# Interface changes in a nanobody against a DUF560 protein

The target was the DUF560 domain-containing protein from Ancylomarina euxinus.

Target sequence: MCFNHIRLLLIVSNTQLRSSYLKGQIYRLRLSRDIIPAKLFADIKYSYVDYDYSYNNNSLLQHIAEFNLSWRIHKKLSFSANYEGSFEKSKTYTRLYFNLIKRF

Starting nanobody binder, numbered sequentially: QVQLQESGGGLVQPGGSLRLSCAASGSTFSIVGNGWYRQAPGKQRELVAAIQSNGTTHYADSVKGRFTISRDNAKNTVYLQMNSLKPEDTAVYYCTAVDVKPAREYWGQGTQVTVSS

The structures and binding effects described here may be plausible, but they were predicted and not measured.

1. With p.Gln52Trp + p.Val100Lys, predicted binding was weaker than for the starting sequence. In CDR2, Trp52 traded a hydrogen bond to target Asn56 for one to the target Tyr21 backbone, while nearby backbone bonds to target Tyr53 disappeared. In CDR3, Lys100 reached target Gln62 but abandoned valine's hydrophobic contact with target Ile26 and Val49. Either loss could have outweighed the gains.

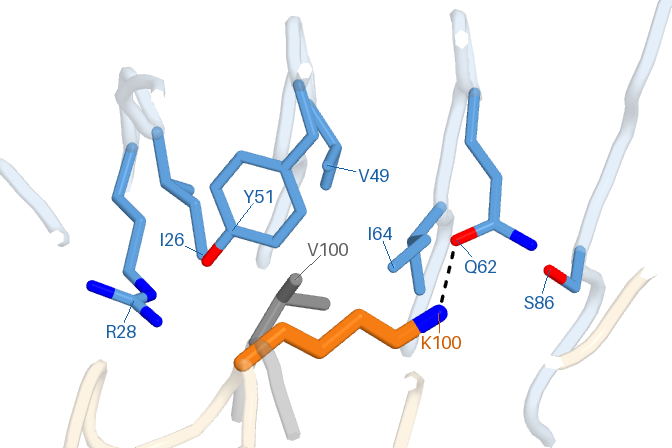
Close-up of p.Val100Lys with target Ile26, Val49 and Gln62, showing the old side chain in gray, the new one in orange and target residues in blue. Here and below, any dashes link polar atoms that lie close in one sampled model; the text goes by what most predictions agree on, which may be fewer bonds.

2. The pair p.Gln52Tyr + p.Asn54Asp was computed to be favorable and became the parent sequence. Binder Tyr52 hydrogen-bonded to the target Tyr21 backbone and lay against target Tyr21, Leu22 and Tyr53, a patch well suited to an aromatic ring. Its CDR2 neighbor Asn54 had only grazed target Ser90, whereas Asp54 bonded to target Tyr53 and touched target Leu60. Both changes may have contributed.

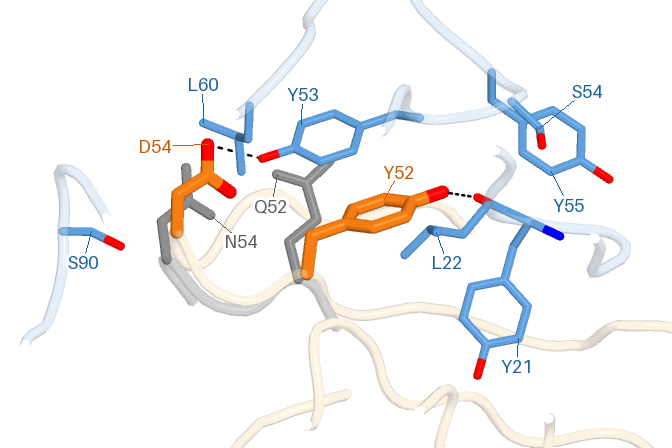
Close-up of p.Gln52Tyr + p.Asn54Asp with target Tyr21, Leu22, Tyr53 and Leu60.

3. Introducing p.Phe29Leu + p.Tyr52Gln was expected to hurt. In CDR1, Phe29 had spanned target Ile64, Glu84, Ser86 and Tyr93, but the smaller leucine reached only the last of these. Binder Gln52 bonded to target Asn58 while letting go of target Tyr21 and Leu22. Reduced aromatic coverage at either site was a plausible cause.

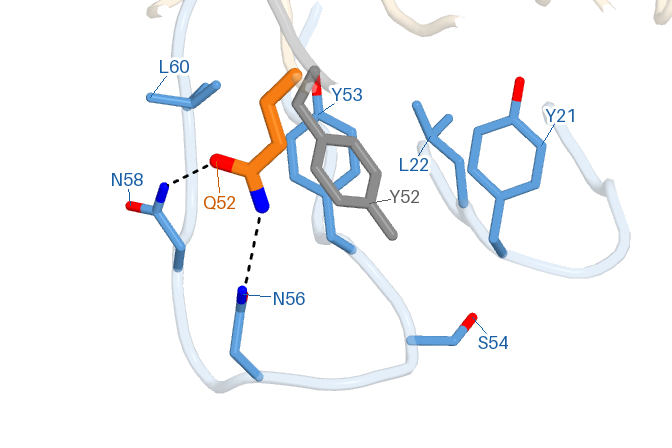
The change p.Tyr52Gln beside target Tyr21, Leu22, Tyr53 and Asn58.

4. On its own, p.Val100Thr gave stronger predicted binding and was carried forward. Threonine preserved valine's contacts with target Ile26 and Val49 and its backbone bond to target Arg28, while adding a hydrogen bond to target Gln62. The backbone of binder Ser30 also engaged that glutamine. A valine-like shape bearing a hydroxyl apparently suited this partly hydrophobic, partly polar strand surface.

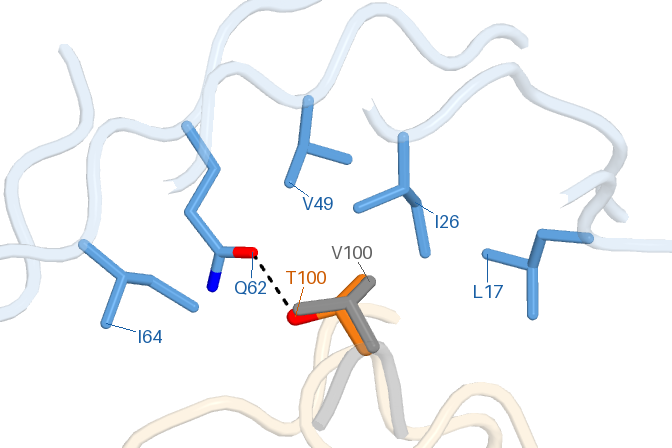
The change p.Val100Thr among target Ile26, Val49 and Gln62.

5. The combination p.Ser53Trp + p.Asp99Phe was computed to be unfavorable. In CDR2, Ser53 had hydrogen-bonded to target Glu88 and, through its backbone, target Ser90. Tryptophan exchanged those bonds for contact with target Leu60. In CDR3, Phe99 gained a backbone bond to target Tyr51, but CDR1 lost its bonds to target Gln62 and Lys91. The added bulk may have shifted the loops.

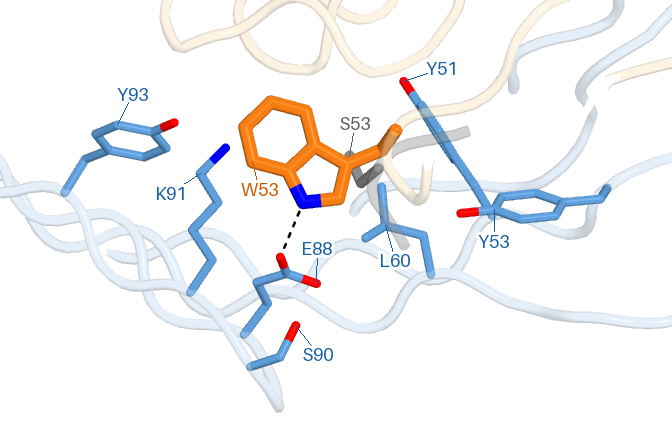
View of p.Ser53Trp with target Leu60, Glu88 and Ser90.

6. Predicted binding weakened with p.Ser30Leu + p.Thr56Phe. Binder Leu30 only skimmed the surface and lacked serine's backbone bond to target Gln62. In CDR2, Phe56 rested against target Asn56, giving up threonine's contact and hydrogen bond with target Tyr53. At both sites, a larger hydrophobic group seemed to offer little in return for a lost polar interaction.

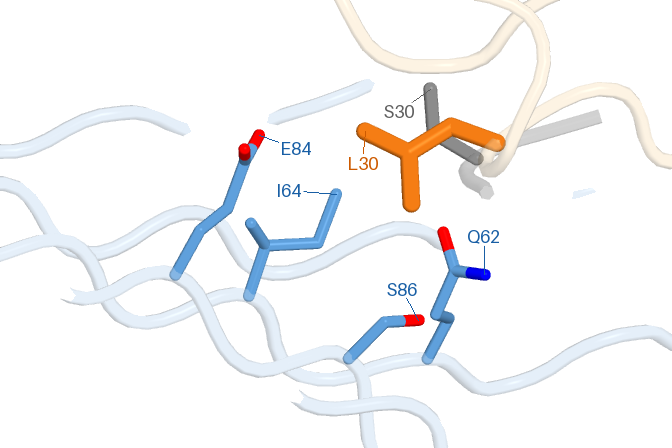
View of p.Ser30Leu with target Gln62, Ile64, Glu84 and Ser86.

7. The variant p.Thr100Val + p.Arg104Trp was expected to hurt binding. Restoring valine removed that position's hydrogen bond to target Gln62, and binder Ser30 lost its bond there too. CDR3 position 104 remained at the fringe of target Leu17 with either side chain. Given variant 4, the reversion was the likelier cause.

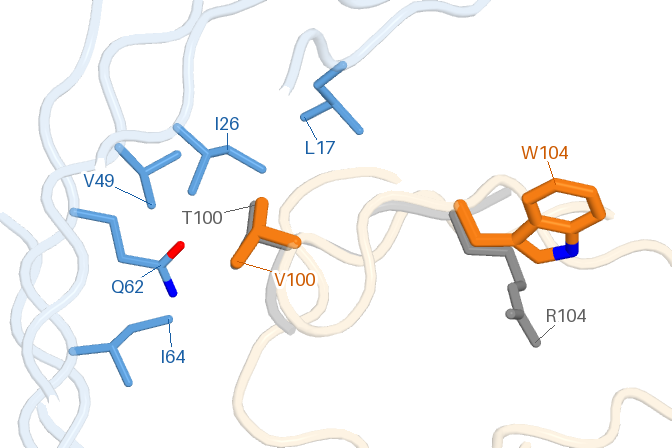
The changes p.Thr100Val + p.Arg104Trp near target Leu17, Ile26, Val49 and Gln62.

8. With p.Ser30Thr, predicted binding was essentially unchanged, so the parent sequence kept serine. Threonine maintained the CDR1 backbone bond to target Gln62 and added contact with target Ile64. There appeared to be room for the extra methyl group, though it brought no clear benefit.

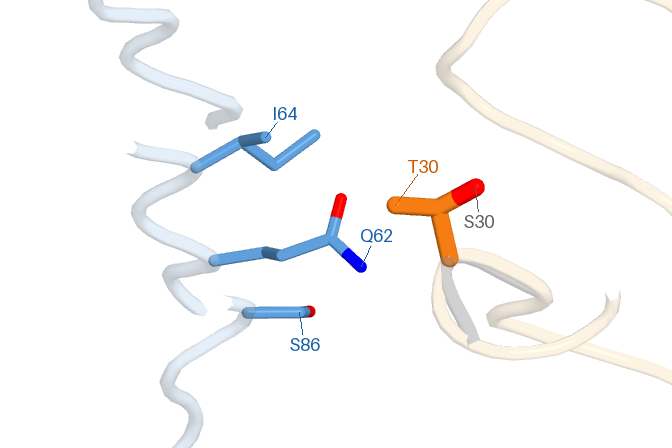
Close-up of p.Ser30Thr with target Gln62, Ile64 and Ser86.

9. Together, p.Tyr52Val + p.Asp99Arg were computed to be unfavorable. Binder Val52 still touched target Leu22 and Tyr53 but, lacking tyrosine's reach and hydroxyl, lost target Tyr21. Binder Asp54 also lost its bond to target Tyr53. Position 99 of the binder stayed peripheral, so the contacts pointed toward the missing ring, although the charge reversal could also have mattered.

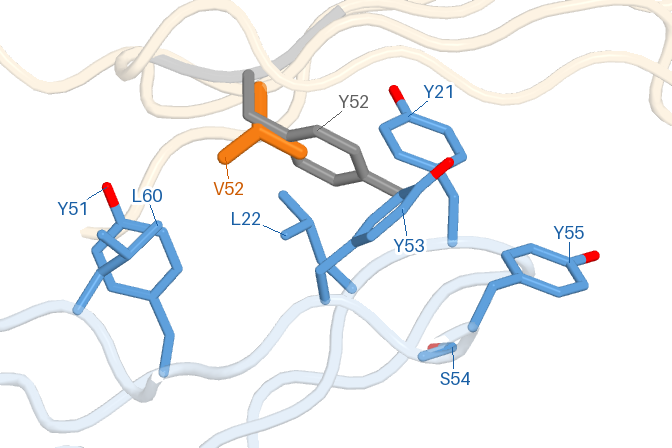
The change p.Tyr52Val beside target Tyr21, Leu22 and Tyr53.

10. For p.Phe29Trp + p.Ser30Thr, predicted binding was stronger, and both changes entered the parent sequence. Binder Trp29 retained phenylalanine's contacts with target Glu84, Ser86 and Tyr93 and extended to target Ile64, Glu66 and Gly85. Binder Thr30 made the same contacts as in variant 8, where it was neutral. The gain therefore probably came from the broad indole ring covering more of the target's strands.

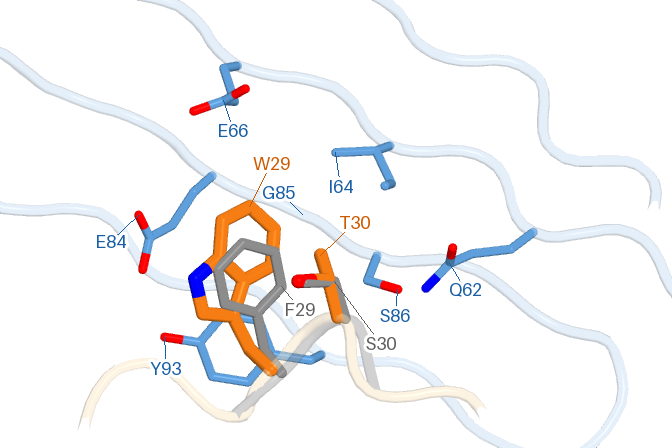
View of p.Phe29Trp + p.Ser30Thr with target Gln62, Ile64, Glu66, Glu84 and Tyr93.

11. The change p.Ser53Thr was computed to be neutral and was not kept. Threonine preserved serine's bonds to target Glu88 and Ser90 and added one to target Tyr51, while binder Ile31 lost its backbone bond to target Lys91. Gain and loss may have canceled.

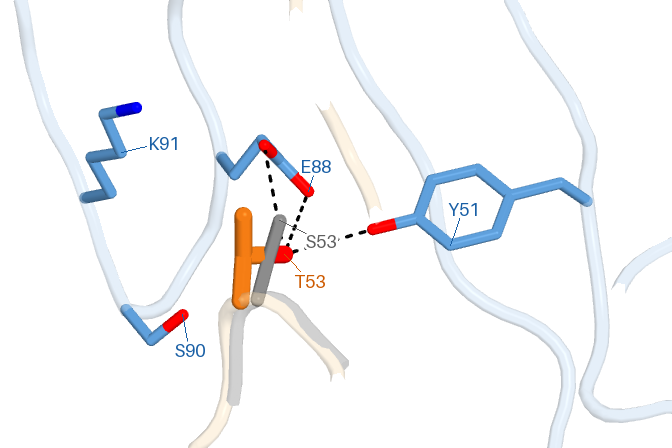
The change p.Ser53Thr among target Tyr51, Glu88, Ser90 and Lys91.

12. Making p.Asp54Glu was expected neither to help nor to hurt, and aspartate stayed. The longer acid still hydrogen-bonded to target Tyr53 and now also leaned against it. Backbone bonds from the binder to target Ser90 and Lys91 were lost, however, perhaps offsetting the closer fit.

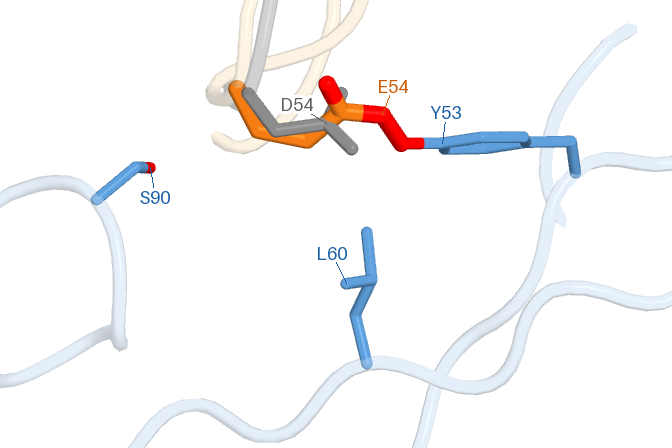
Close-up of p.Asp54Glu with target Tyr53, Leu60 and Ser90.

13. Predicted binding held steady with p.His58Tyr, which was not carried forward. Either CDR2 ring lay against target Tyr55, suggesting that histidine already supplied what this contact needed. A new contact between framework Leu47 and target Ser20 made no evident difference.

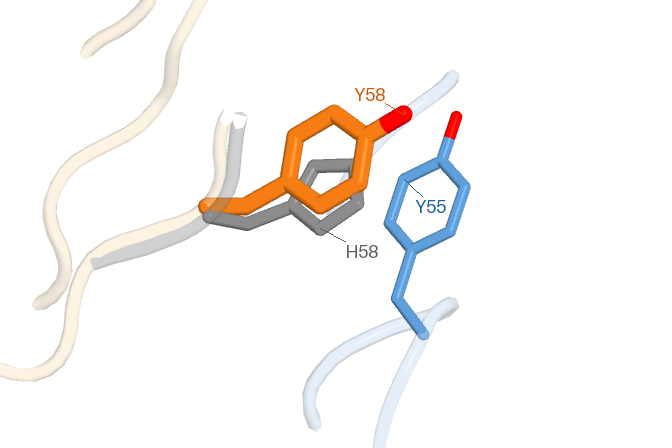
The change p.His58Tyr beside target Tyr55.

14. The pair p.Ile31Asp + p.Gly35Leu was computed to be strongly unfavorable. In the parent sequence, these CDR1 positions made backbone bonds to target Lys91 and Tyr21, respectively. The variant could not be placed reliably on the target, so no new contacts explained the result. Crowding by leucine, or repulsion between aspartate and target Glu88, remained guesses.

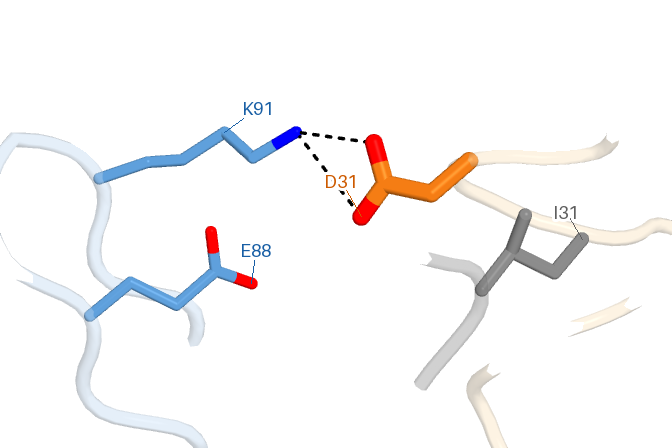
View of p.Ile31Asp with target Glu88 and Lys91.

15. With p.Thr56Gln + p.Thr100Gln, predicted binding was much weaker. Binder Gln56 swapped the hydrogen bond to target Tyr53 for bonds to target Asn56 and Asn58. Binder Gln100 added a bond to target Arg28 but left target Ile26, Val49 and Gln62. Binder Thr30 also disengaged, and binder Lys101 approached the like-charged target Lys45. The longer side chains may have disturbed a fit that the new hydrogen bonds could not replace.

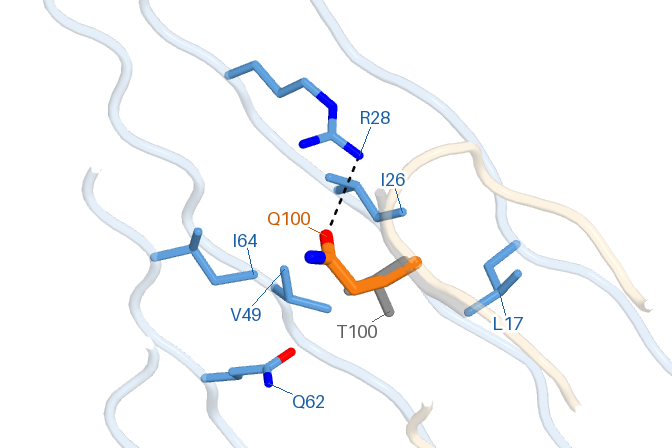
The change p.Thr100Gln among target Ile26, Arg28, Val49, Gln62 and Ile64.

16. Combining p.Ile31Met + p.Asn34Thr was expected to hurt. In CDR1, Met31 retained the backbone bond to target Lys91, and position 34 still made only glancing contact with target Tyr21. The contacts did not explain the decline.

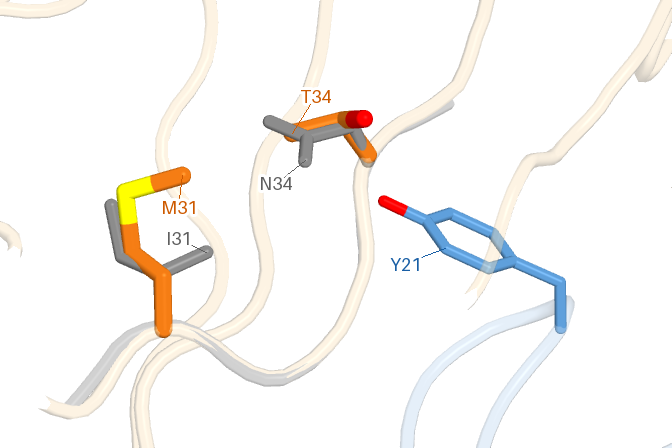
Close-up of p.Ile31Met + p.Asn34Thr with target Tyr21.

17. The variant p.Thr56Asp + p.His58Tyr left predicted binding about level, and the parent sequence was retained. Binder Asp56 stayed against target Tyr53 but hydrogen-bonded to target Asn56 instead, apparently an even trade. Binder Tyr58 met target Tyr55, as in variant 13.

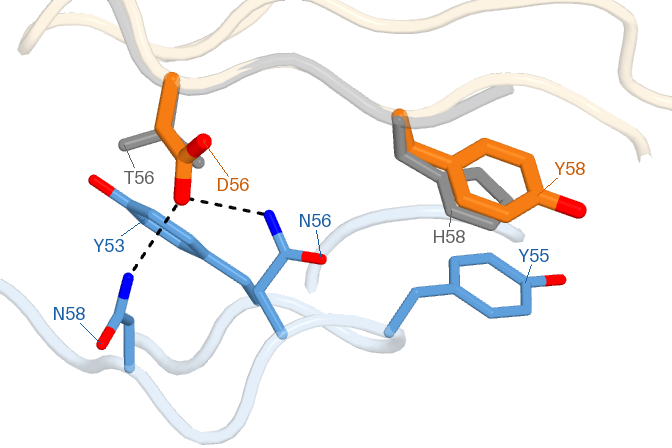
The changes p.Thr56Asp + p.His58Tyr near target Tyr53, Tyr55 and Asn56.

18. For p.Thr56Asn, the computed effect was negligible, and threonine stayed. Asparagine reproduced both the contact and the hydrogen bond with target Tyr53, suggesting that another compact polar residue could do the same job.

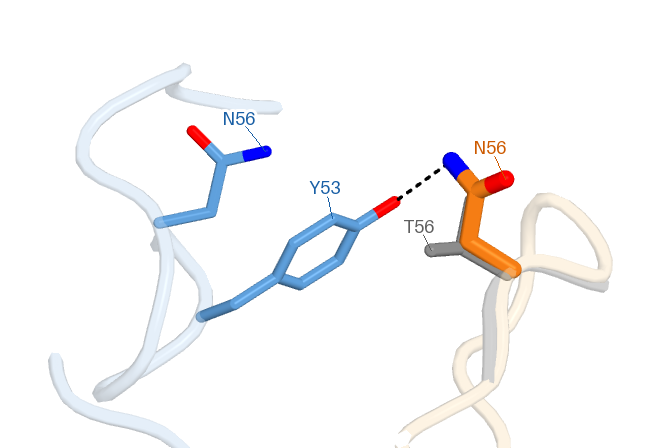
View of p.Thr56Asn with target Tyr53 and Asn56.

The best design overall was variant 10, carrying p.Phe29Trp + p.Ser30Thr + p.Gln52Tyr + p.Asn54Asp + p.Val100Thr. Its predicted binding was far stronger than that of the starting nanobody, and its interface was modeled with confidence.

Final sequence: QVQLQESGGGLVQPGGSLRLSCAASGSTWTIVGNGWYRQAPGKQRELVAAIYSDGTTHYADSVKGRFTISRDNAKNTVYLQMNSLKPEDTAVYYCTAVDTKPAREYWGQGTQVTVSS

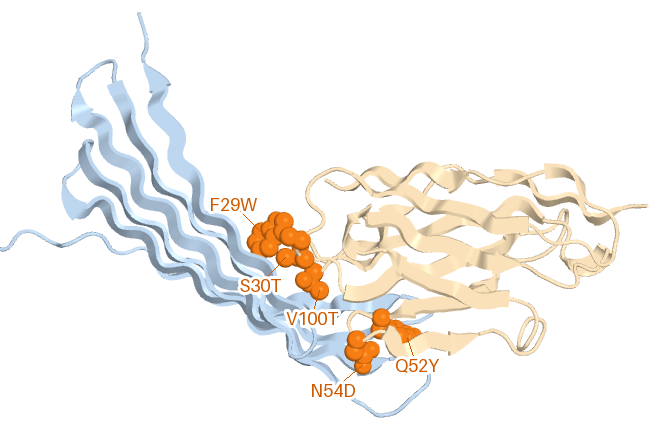
The whole final complex, with the target in pale blue, the binder in pale orange and side chains that differ from the start as orange spheres.

Against this target, the predictions favored a broad aromatic side chain at binder position 29, with tryptophan covering the strands around target Ile64, Glu84 and Tyr93. At binder position 100, they favored threonine, which touched target Ile26 and Val49 while bonding to target Gln62. Binder Tyr52 and Asp54 were favored as a pair against target Tyr21, Leu22 and Tyr53. Compact polar residues suited binder positions 30, 53 and 56, and either histidine or tyrosine served at 58. The modeled interface also retained binder Gly35, Tyr37, Thr96 and Val98 around target Tyr21, plus a salt bridge from binder Lys101 to target Glu66.

The evidence on what to avoid came from paired changes, so individual blame was less certain. The predictions disfavored binders that lost the ring at 29 or 52, placed bulky hydrophobic groups at 30, 53 or 56, or carried a long polar side chain at 100. They also favored leaving binder Ile31, Asn34 and Gly35 alone.